The target is the CB076 protein.

Target sequence: MAAKEVTITVRLIRSFEHRNFKPVVYHGINLDQTVKEFIVFLKQDVLLRTNLPPPLRNYKYDKLKIIHQAHKAKTNELVLSLEDDDRLLLKEDSTLRAAGIANETEIAFFCEEDYKKYKANPISSW

Starting antibody Fv, numbered sequentially along each chain: VH: QVQLVQSGAEVKKPGASVKVSCKASGYAFTALPINWMRQAPGQGLEWMGWILAGNRRIKYADKFQGRVTFTLDTSISTAYMELSRLRSDDTAVYYCARPDETILIIAYWGQGTLVTVSS VL: DVVMTQSPLSLPVTLGQPASISCRSSQSVVESDGVTPLHWYLQKPGQSPQLLIYKASNRASGVPDRFSGSGSGTDFTLKISRVEAEDVGVYYCMQDLGARGTFGQGTKLEIK

Computed backbone of the complex, before any changes:
Amino acid sequence: MAAKEVTITVRLIRSFEHRNFKPVVYHGINLDQTVKEFIVFLKQDVLLRTNLPPPLRNYKYDKLKIIHQAHKAKTNELVLSLEDDDRLLLKEDSTLRAAGIANETEIAFFCEEDYKKYKANPISSW
Amino acid sequence: QVQLVQSGAEVKKPGASVKVSCKASGYAFTALPINWMRQAPGQGLEWMGWILAGNRRIKYADKFQGRVTFTLDTSISTAYMELSRLRSDDTAVYYCARPDETILIIAYWGQGTLVTVSS
Amino acid sequence: DVVMTQSPLSLPVTLGQPASISCRSSQSVVESDGVTPLHWYLQKPGQSPQLLIYKASNRASGVPDRFSGSGSGTDFTLKISRVEAEDVGVYYCMQDLGARGTFGQGTKLEIK
């Protein structure tokens, strides 16, 4: 009887270069939903969070990537590791469970276009 | 094909409570909030609040705070609005509605539920 | 709360003629990123409301191009270039700034 609902942390990344991000904790997340459905949910929920700064609320988030603890230790100057996209980027047709999401998982939510630009030239302006 | 199907009309006495159901189909129930509105006879639309099933976040309009409760039964994709301590001026058609999943603006409405409060 | 005021409240129009409905907000309806959460709905007789225009100027899917929206800040307009019989009903503007909705009082469009 596996837990159907979990708590996760979503790192909203507004800017990779300027390190503009904020974590949001989500309780009661159903792992049997698809990544596509979850992205829609996150977009809507973030818009409804009036205590978030507007630049973080009204951004074009469209991709999720697992933040692995080992990567956090390696990439302490980056908001998100640039490694292992083929494994850690969530595929829209997968369930959260199949994509490797479990209780206390941290995931990044960001704009794919900005990620690709940053990955091509990873210069931090901190 | 999105459908929101509401429960049938109700007649209540002042002081009672009413619980209106809204069954959703044709989309992921957990991803989008169910909004509740009402429309008194001959009057305009009035927003009552929303509930987001995916994390059970709720916003109530200030006017209804303390009298309205939104709940869910995710197993049957159904949202509920309960309004307590009914008054005659609560007579209205009550609507559930939810956003389009692409534009995230309320676009799909239930058929409405007439609640009549009379002695 | 943001108060939305529509004018006119009653709008008799000759078939085939243009119509214009004004909506004014008690405070600016603009997010800090420039997005304007101001929407227009039509409630035809005996029906639930339907979305016509979202974010001030975008037509919803399936809405004829004779409907257009414009405006910013506190002043918004819905225009119908050529009124048809199926356009009869009550038009509402609605804002949802800060995740809180308010509607205008409605404009009843009738064919005279």
């Amino acid at each position: 009887m596996a837990a159907k609902e979990v708590t996760i942390t979503v790192r909203l990344i507004r800017s990779f270069e300027h390190r503009n991000f904020k974590p949001v904790v989500y309780h009661g997340i159903n792992l049997d939903q698809t990544v596509k459905e979850f992205i829609v949910f996150l977009k809507q929920d973030v818009l409804l969070r009036t205590n978030l700064p507007p630049p973080l609320r009204n951004y074009k988030y469209d991709k999720l990537k697992i933040i692995h603890q080992a990567h956090k230790a390696k990439t302490n100057e980056l908001v998100l590791s640039l490694e292992d996209d083929d494994r850690l980027l969530l595929k829209e047709d997968s369930t959260l469970r199949a994509a490797g999401i479990a209780n206390e998982t941290e995931i990044a939510f960001f704009c794919e276009e900005d990620y690709k630009k940053y990955k091509a030239n990873p210069i931090s302006s901190w | 094909q999105v459908q929101l199907v509401q429960s049938g009309a109700e007649v209540k006495k002042p002081g009672a409570s009413v619980k209106v159901s809204c069954k959703a189909s044709g989309y992921a129930f957990t991803a989008l909030p169910i909004n509740w509105m009402r429309q008194a006879p001959g009057q305009g639309l009035e927003w009552m609040g929303w509930i987001l099933a995916g994390n059970r976040r709720i916003k109530y309009a200030d006017k209804f705070q303390g009298r309205v409760t939104f709940t869910l039964d995710t197993s049957i994709s159904t949202a509920y609005m309960e309004l307590s301590r009914l008054r005659s001026d609560d007579t209205a058609v009550y609507y559930c509605a939810r956003p389009d999943e692409t534009i995230l603006i309320i676009a799909y409405w239930g058929q409405g539920t007439l609640v009549t409060v009379s002695s | 709360d943001v108060v939305m005021t529509q004018s006119p409240l009653s709008l008799p129009v000759t078939l085939g003629q243009p119509a214009s409905i004004s909506c004014r907000s008690s405070q600016s309806v603009v997010e800090s990123d420039g997005v304007t959460p101001l929407h227009w709905y039509l409630q035809k007789p005996g029906q639930s409301p339907q979305l016509l225009i979202y974010k001030a100027s975008n037509r919803a899917s399936g809405v004829p191009d004779r409907f257009s929206g414009s405006g910013s800040g506190t002043d918004f307009t819905l225009k119908i270039s050529r009124v048809e019989a199926e356009d009869v009903g009550v038009y509402y503007c609605m804002q949802d700034l800060g995740a809180r909705g308010t509607f205008g009082q409605g404009t009843k469009l009738e064919i005279k």

Every structure and binding effect described here is computed, not measured.

## Trial 1: heavy-chain position 57

Does heavy-chain Arg57Asp favour or disfavour binding to the target?

It is predicted to disfavour binding strongly. This CDR-H2 arginine forms a salt bridge with target Asp45, hydrogen-bonds to the backbone of target Leu48, and rests against target Arg49 despite their like charges. The variant has no reliable modelled placement, probably because aspartate cannot donate that hydrogen bond and would repel Asp45. The starting antibody remains the working design.

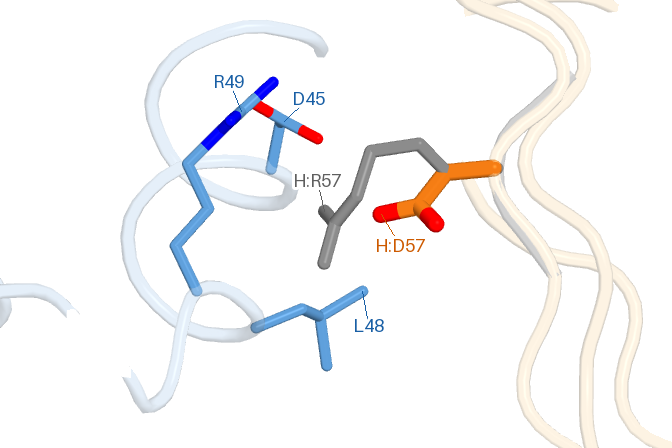
Heavy-chain Arg57Asp laid onto the earlier design's pose, with the old side chain grey, the new one orange, and target Asp45, Leu48 and Arg49 blue. In every panel, a dashed line is a polar contact in that particular model; the text follows the consensus of the predictions, so the two can differ.

## Trial 2: heavy-chain position 57

Does heavy-chain Arg57Lys improve binding, or is it a liability?

It is a serious predicted liability and is dropped. The positive charge survives, yet the binding geometry becomes uncertain. Lysine is shorter and lacks arginine's broad guanidinium group, so it may be unable to engage target Asp45 and the Leu48 backbone together.

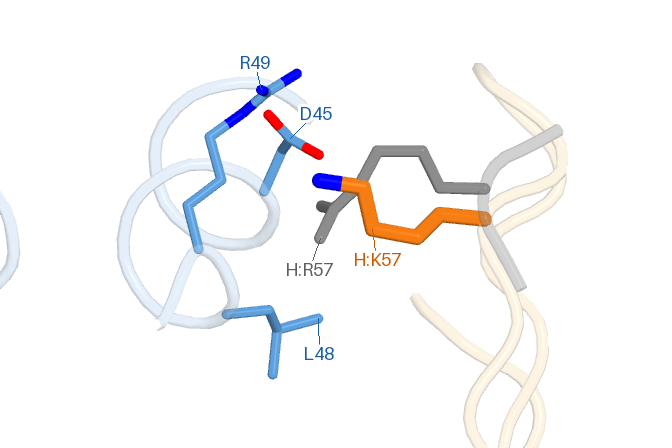
Heavy-chain Arg57Lys with target Asp45, Leu48 and Arg49.

## Trial 3: light-chain position 99

Does the light-chain Ala99Trp variant bind less well than the working design?

Yes, it is predicted to bind far less well. The CDR-L3 alanine sets its methyl group against target Leu48, whereas the tryptophan variant cannot be placed with confidence. The likely difficulty is fitting a large double ring into a close contact. Alanine stays.

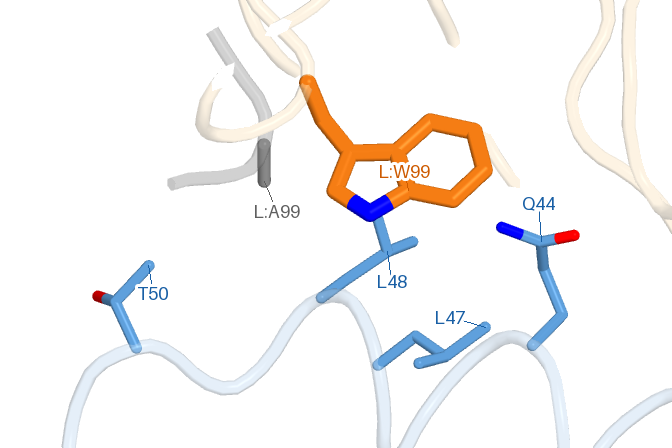
Light-chain Ala99Trp with target Gln44, Leu47, Leu48 and Thr50.

## Trial 4: heavy-chain position 55

Is heavy-chain Asn55Arg favourable or unfavourable for binding?

It is computed to be highly unfavourable. This CDR-H2 asparagine lies against target Phe41 and hydrogen-bonds to target Asp45. Arginine could in principle pair with that aspartate, but no dependable complex emerges. Its length may be awkward here, as may its charge near target Arg49, and it is not kept.

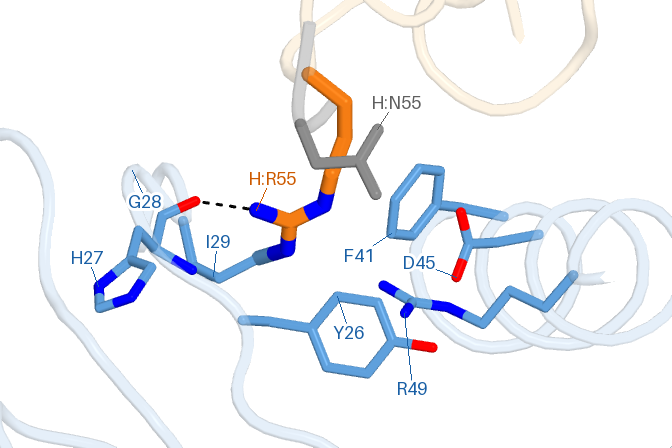
Heavy-chain Asn55Arg with target residues including Tyr26, Phe41, Asp45 and Arg49.

## Trial 5: heavy-chain position 33

Is heavy-chain Pro33Glu an improvement or a liability?

It is a major liability in the prediction, so proline stays. The CDR-H1 proline touches target Gln44, while glutamate leaves the antibody's position unresolved. One plausible reason is that a longer, charged side chain is hard to bury against this target helix.

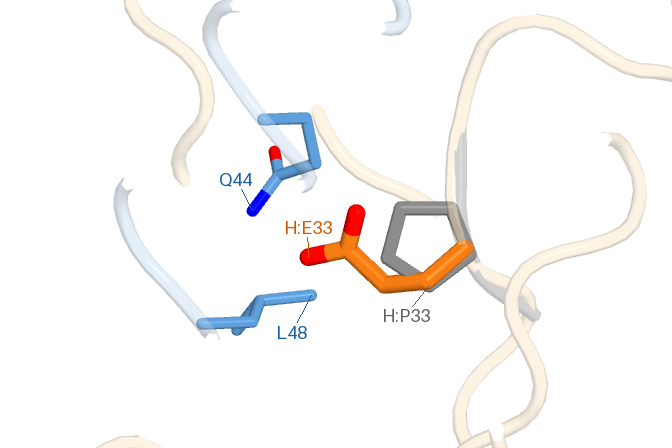
Heavy-chain Pro33Glu laid onto the earlier design's pose, with target Gln44 and Leu48.

## Trial 6: heavy-chain position 28

Does heavy-chain Ala28Ser weaken binding relative to the working design?

No, predicted binding improves, and the replacement joins the working design. The CDR-H1 alanine touches target Glu37, but serine has no consistent target partner. Elsewhere, light-chain Glu31 gains a hydrogen bond to target Asn58. A hydroxyl may suit a position open to water, though the local contacts do not explain the gain.

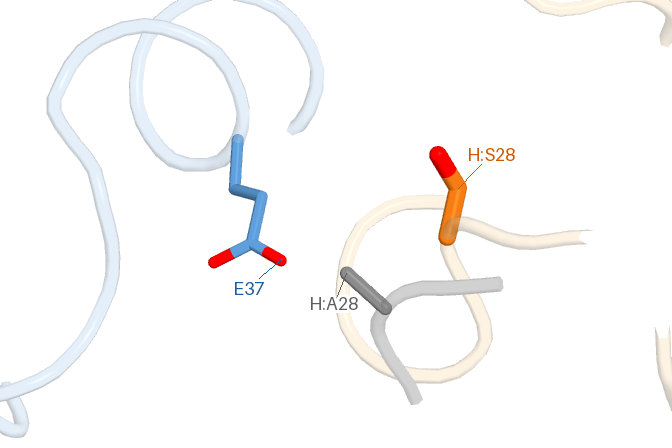
Heavy-chain Ala28Ser with target Glu37.

## Trial 7: heavy-chain position 57

Does heavy-chain Arg57Gln favour binding or work against it?

It works heavily against predicted binding and is discarded. In the working design, the arginine forms a salt bridge with target Asp45 and hydrogen bonds to the backbones of target Asp45 and Leu48. Glutamine yields no trustworthy arrangement. It can donate hydrogen bonds, but the position seems to need arginine's combination of charge, reach and shape.

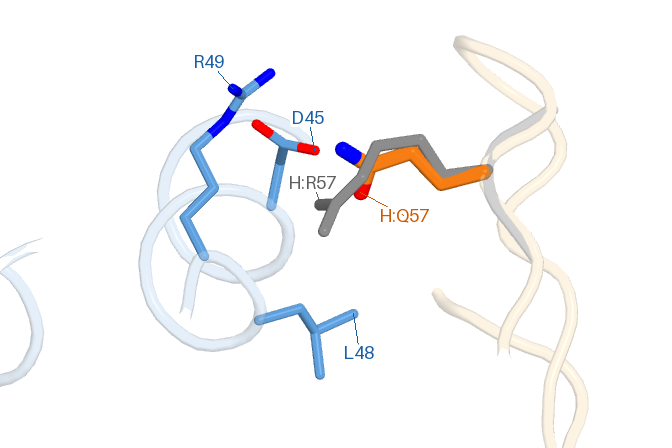
Heavy-chain Arg57Gln laid onto the earlier design's pose, with target Asp45, Leu48 and Arg49.

## Trial 8: heavy-chain position 31

Does heavy-chain Ala31Lys improve binding, or does it carry a cost?

It carries a large predicted cost. This CDR-H1 alanine nestles against target Val40 and Phe41, and with lysine the fit can no longer be modelled reliably. A long, charged side chain probably suits that hydrophobic patch poorly, and the working design keeps alanine.

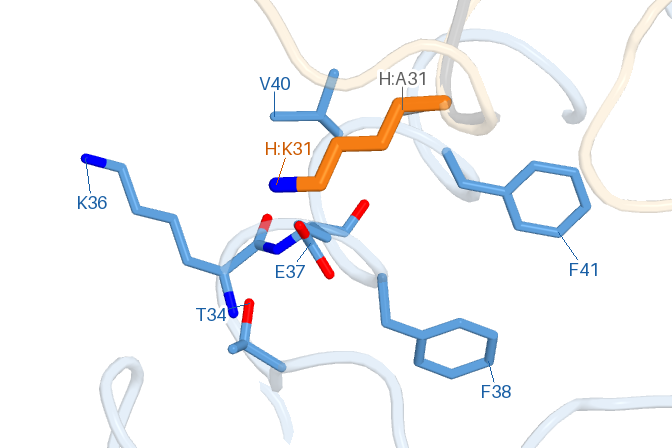
Heavy-chain Ala31Lys laid onto the earlier design's pose, with target residues including Glu37, Val40 and Phe41.

## Trial 9: heavy-chain position 52

Does the heavy-chain Leu52Met variant bind less well than the working design?

No, it is expected to bind about as well. The CDR-H2 leucine contacts target Phe41 and Asp45, and methionine keeps both while also reaching target Gln44. A flexible hydrophobic side chain of similar size apparently fills the same space. The added contact brings no clear advantage, so leucine stays.

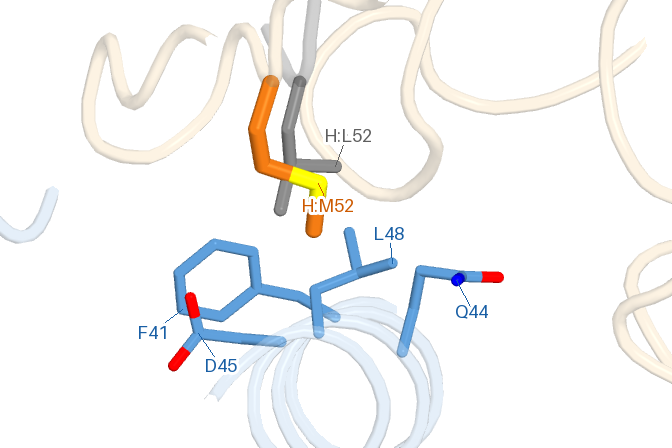
Heavy-chain Leu52Met with target Phe41, Gln44, Asp45 and Leu48.

## Trial 10: heavy-chain position 55

Does heavy-chain Asn55Ser favour or disfavour binding?

It strongly disfavours modelled binding and is rejected. Like asparagine, serine touches target Phe41 and hydrogen-bonds to target Asp45, so its own contacts do not account for the drop.

Elsewhere, heavy-chain Ala31 loses target Val40, heavy-chain Leu104 loses target Leu47, and light-chain Glu31 loses target Pro54. New packing joins heavy-chain Pro33 to target Leu48, heavy-chain Arg57 to target Arg49, and light-chain Glu31 to target Asn58. Perhaps the shorter serine keeps its hydrogen bond only by shifting the whole interface.

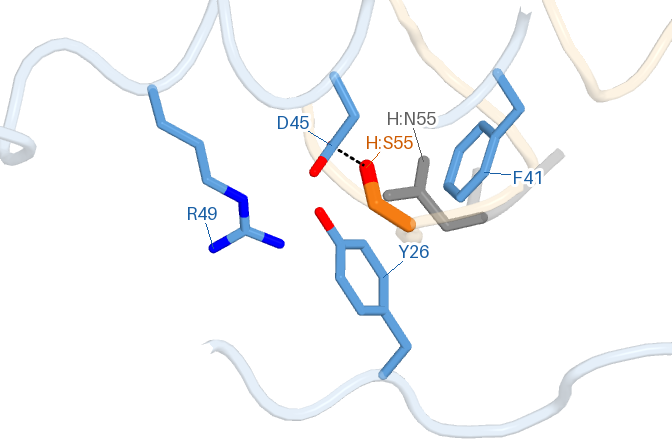
Heavy-chain Asn55Ser with target Tyr26, Phe41, Asp45 and Arg49.

## Trial 11: light-chain position 31

Does light-chain Glu31Gln improve binding, or is it a liability?

Neither; it is predicted to be roughly neutral. The CDR-L1 glutamate touches target Pro54, hydrogen-bonds to target Asn58 and forms a salt bridge with target Arg57. Glutamine loses only the salt bridge, which suggests that this charge pair adds little overall. Glutamate is retained.

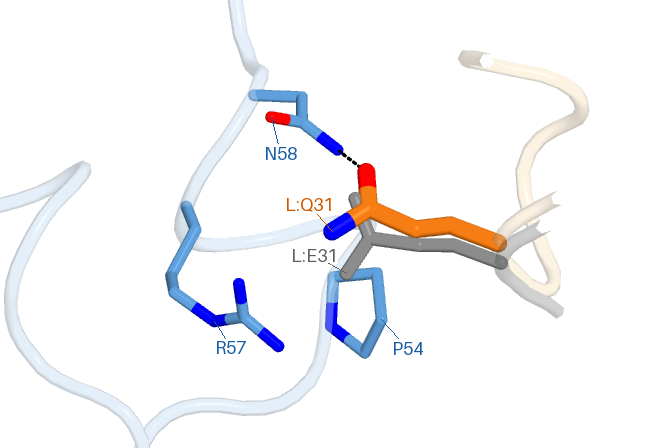
Light-chain Glu31Gln with target Pro54, Arg57 and Asn58.

## Trial 12: heavy-chain position 52

Is the heavy-chain Leu52Ile variant a weaker binder than the working design?

Yes, it is predicted to be much weaker and is set aside. Leucine fits against target Phe41 and Asp45, but its isomer gives no convincing bound structure. Isoleucine branches right beside the backbone, unlike leucine or the tolerated methionine, so shape probably matters here as well as hydrophobicity.

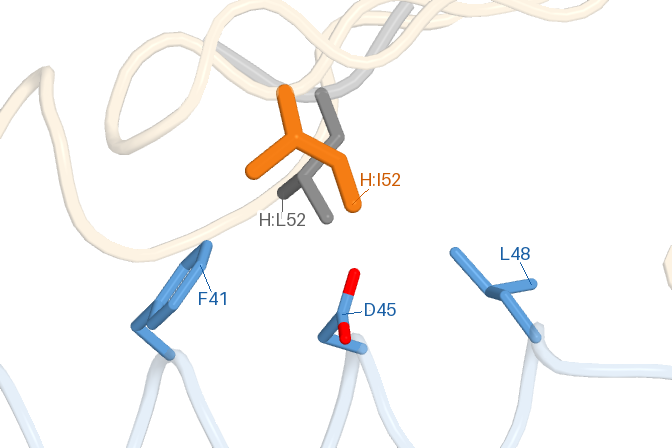
Heavy-chain Leu52Ile with target Phe41, Asp45 and Leu48.

## Trial 13: heavy-chain position 55

Is heavy-chain Asn55Trp favourable or unfavourable for binding?

It is very unfavourable in the prediction, and asparagine stays. An aromatic ring might stack on target Phe41, but the modelled complex is too uncertain to show any contacts. Together with arginine and serine, this suggests that asparagine has just the size and geometry to meet both Phe41 and Asp45 on the target.

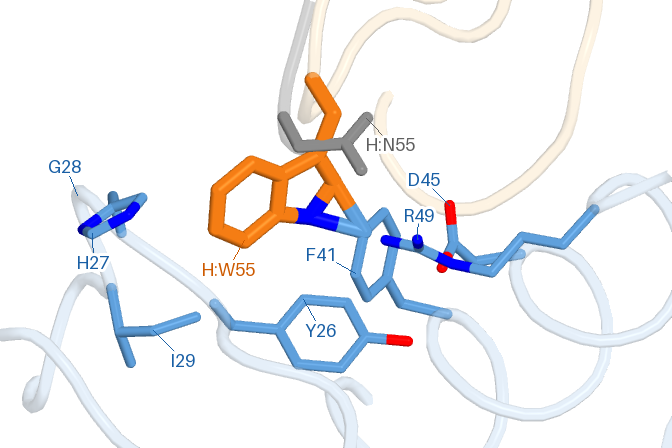
Heavy-chain Asn55Trp with target residues including Tyr26, Phe41, Asp45 and Arg49.

## Trial 14: light-chain position 98

Is light-chain Gly98Glu an improvement or a liability?

It is a predicted improvement and enters the working design. The CDR-L3 glycine only grazes target Thr50, whereas glutamate has a side chain to lay against it. Light-chain Asp33 also gains contact with target Pro55. The benefit may come from this fuller packing, and from bringing a negative charge near target Arg57.

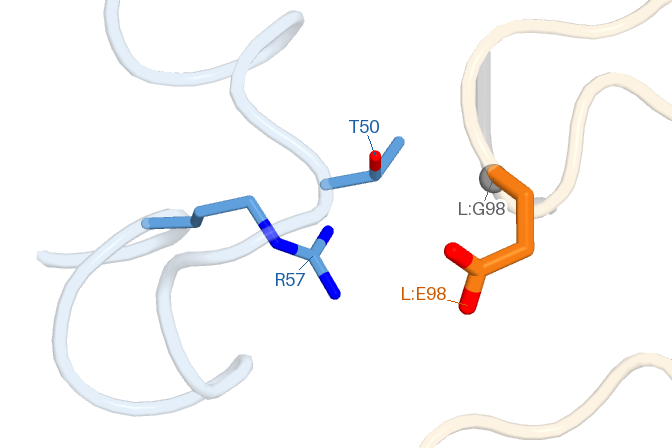
Light-chain Gly98Glu with target Thr50 and Arg57.

## Trial 15: heavy-chain position 104

Does the heavy-chain Leu104Ile variant bind less well than the working design?

Yes, its computed binding is far poorer. This CDR-H3 leucine lies across target Lys43 and Leu47, a helical turn apart. With isoleucine the antibody finds no well-defined position, possibly because branching nearer the backbone spoils the fit across those residues. Leucine remains.

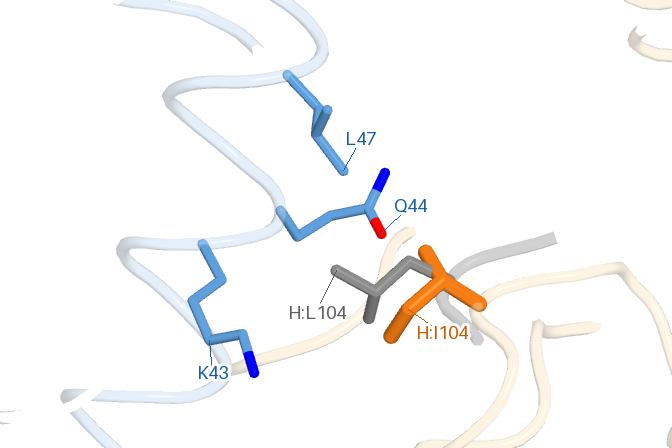
Heavy-chain Leu104Ile with target Lys43, Gln44 and Leu47.

## Trial 16: heavy-chain position 33

Does heavy-chain Pro33Ala favour or disfavour binding?

It favours predicted binding and is carried forward. Alanine preserves proline's contact with target Gln44 and adds a backbone hydrogen bond to it, while heavy-chain Leu52 now touches Gln44 too. Proline has no backbone NH to donate, so freeing that group probably helps. Glutamate also has one, which suggests that the side chain must be small or uncharged as well.

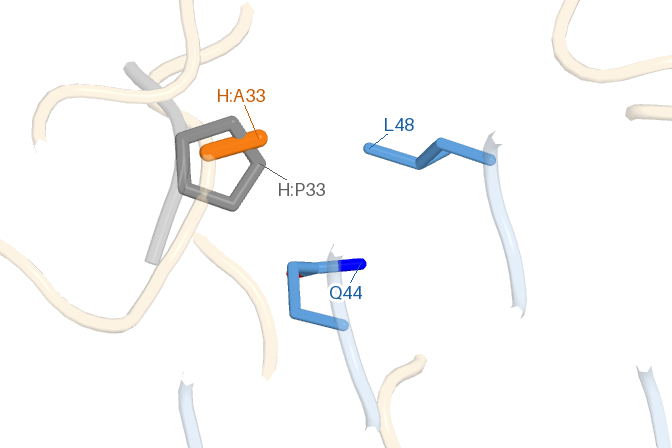
Heavy-chain Pro33Ala with target Gln44 and Leu48.

## The best design

The best design of the series combines heavy-chain Ala28Ser + heavy-chain Pro33Ala + light-chain Gly98Glu. It is predicted to bind far better than the start, and its interface is modelled with confidence.

Final sequence: VH: QVQLVQSGAEVKKPGASVKVSCKASGYSFTALAINWMRQAPGQGLEWMGWILAGNRRIKYADKFQGRVTFTLDTSISTAYMELSRLRSDDTAVYYCARPDETILIIAYWGQGTLVTVSS VL: DVVMTQSPLSLPVTLGQPASISCRSSQSVVESDGVTPLHWYLQKPGQSPQLLIYKASNRASGVPDRFSGSGSGTDFTLKISRVEAEDVGVYYCMQDLEARGTFGQGTKLEIK

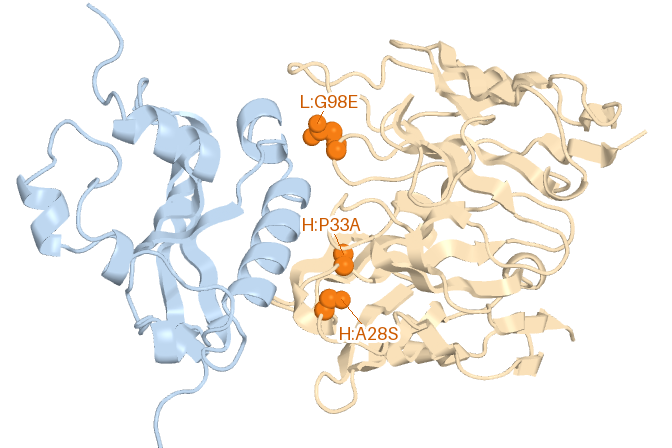
The whole final complex, with the target pale blue, the antibody pale orange, and side chains that differ from the start as orange spheres.

## What this target wants

The predictions favour a close fit along the target helix from Val40 to Leu48. Heavy-chain Asn55 and Arg57 supply polar anchors at target Asp45, and every replacement tried at either is very costly, even a conservative one.

Around them, the models favour small side chains: heavy-chain Ala31 against target Val40 and Phe41, light-chain Ala99 against target Leu48, and heavy-chain Ala33 with its backbone bonded to target Gln44. Larger hydrophobic contacts come from heavy-chain Leu104 and Leu52, with methionine also accepted at 52. Heavy-chain Leu32 and Trp50 touch the helix too, but are untested.

Further out, serine is preferred to alanine at heavy-chain 28, and either glutamate or glutamine serves at light-chain 31. Glutamate is favoured at light-chain 98, where in the final model it touches target Thr50 and forms a salt bridge with target Arg57.

The predictions argue against altering the polar anchors, putting bulky or charged residues at the small contact positions, or exchanging heavy-chain Leu52 or Leu104 for isoleucine.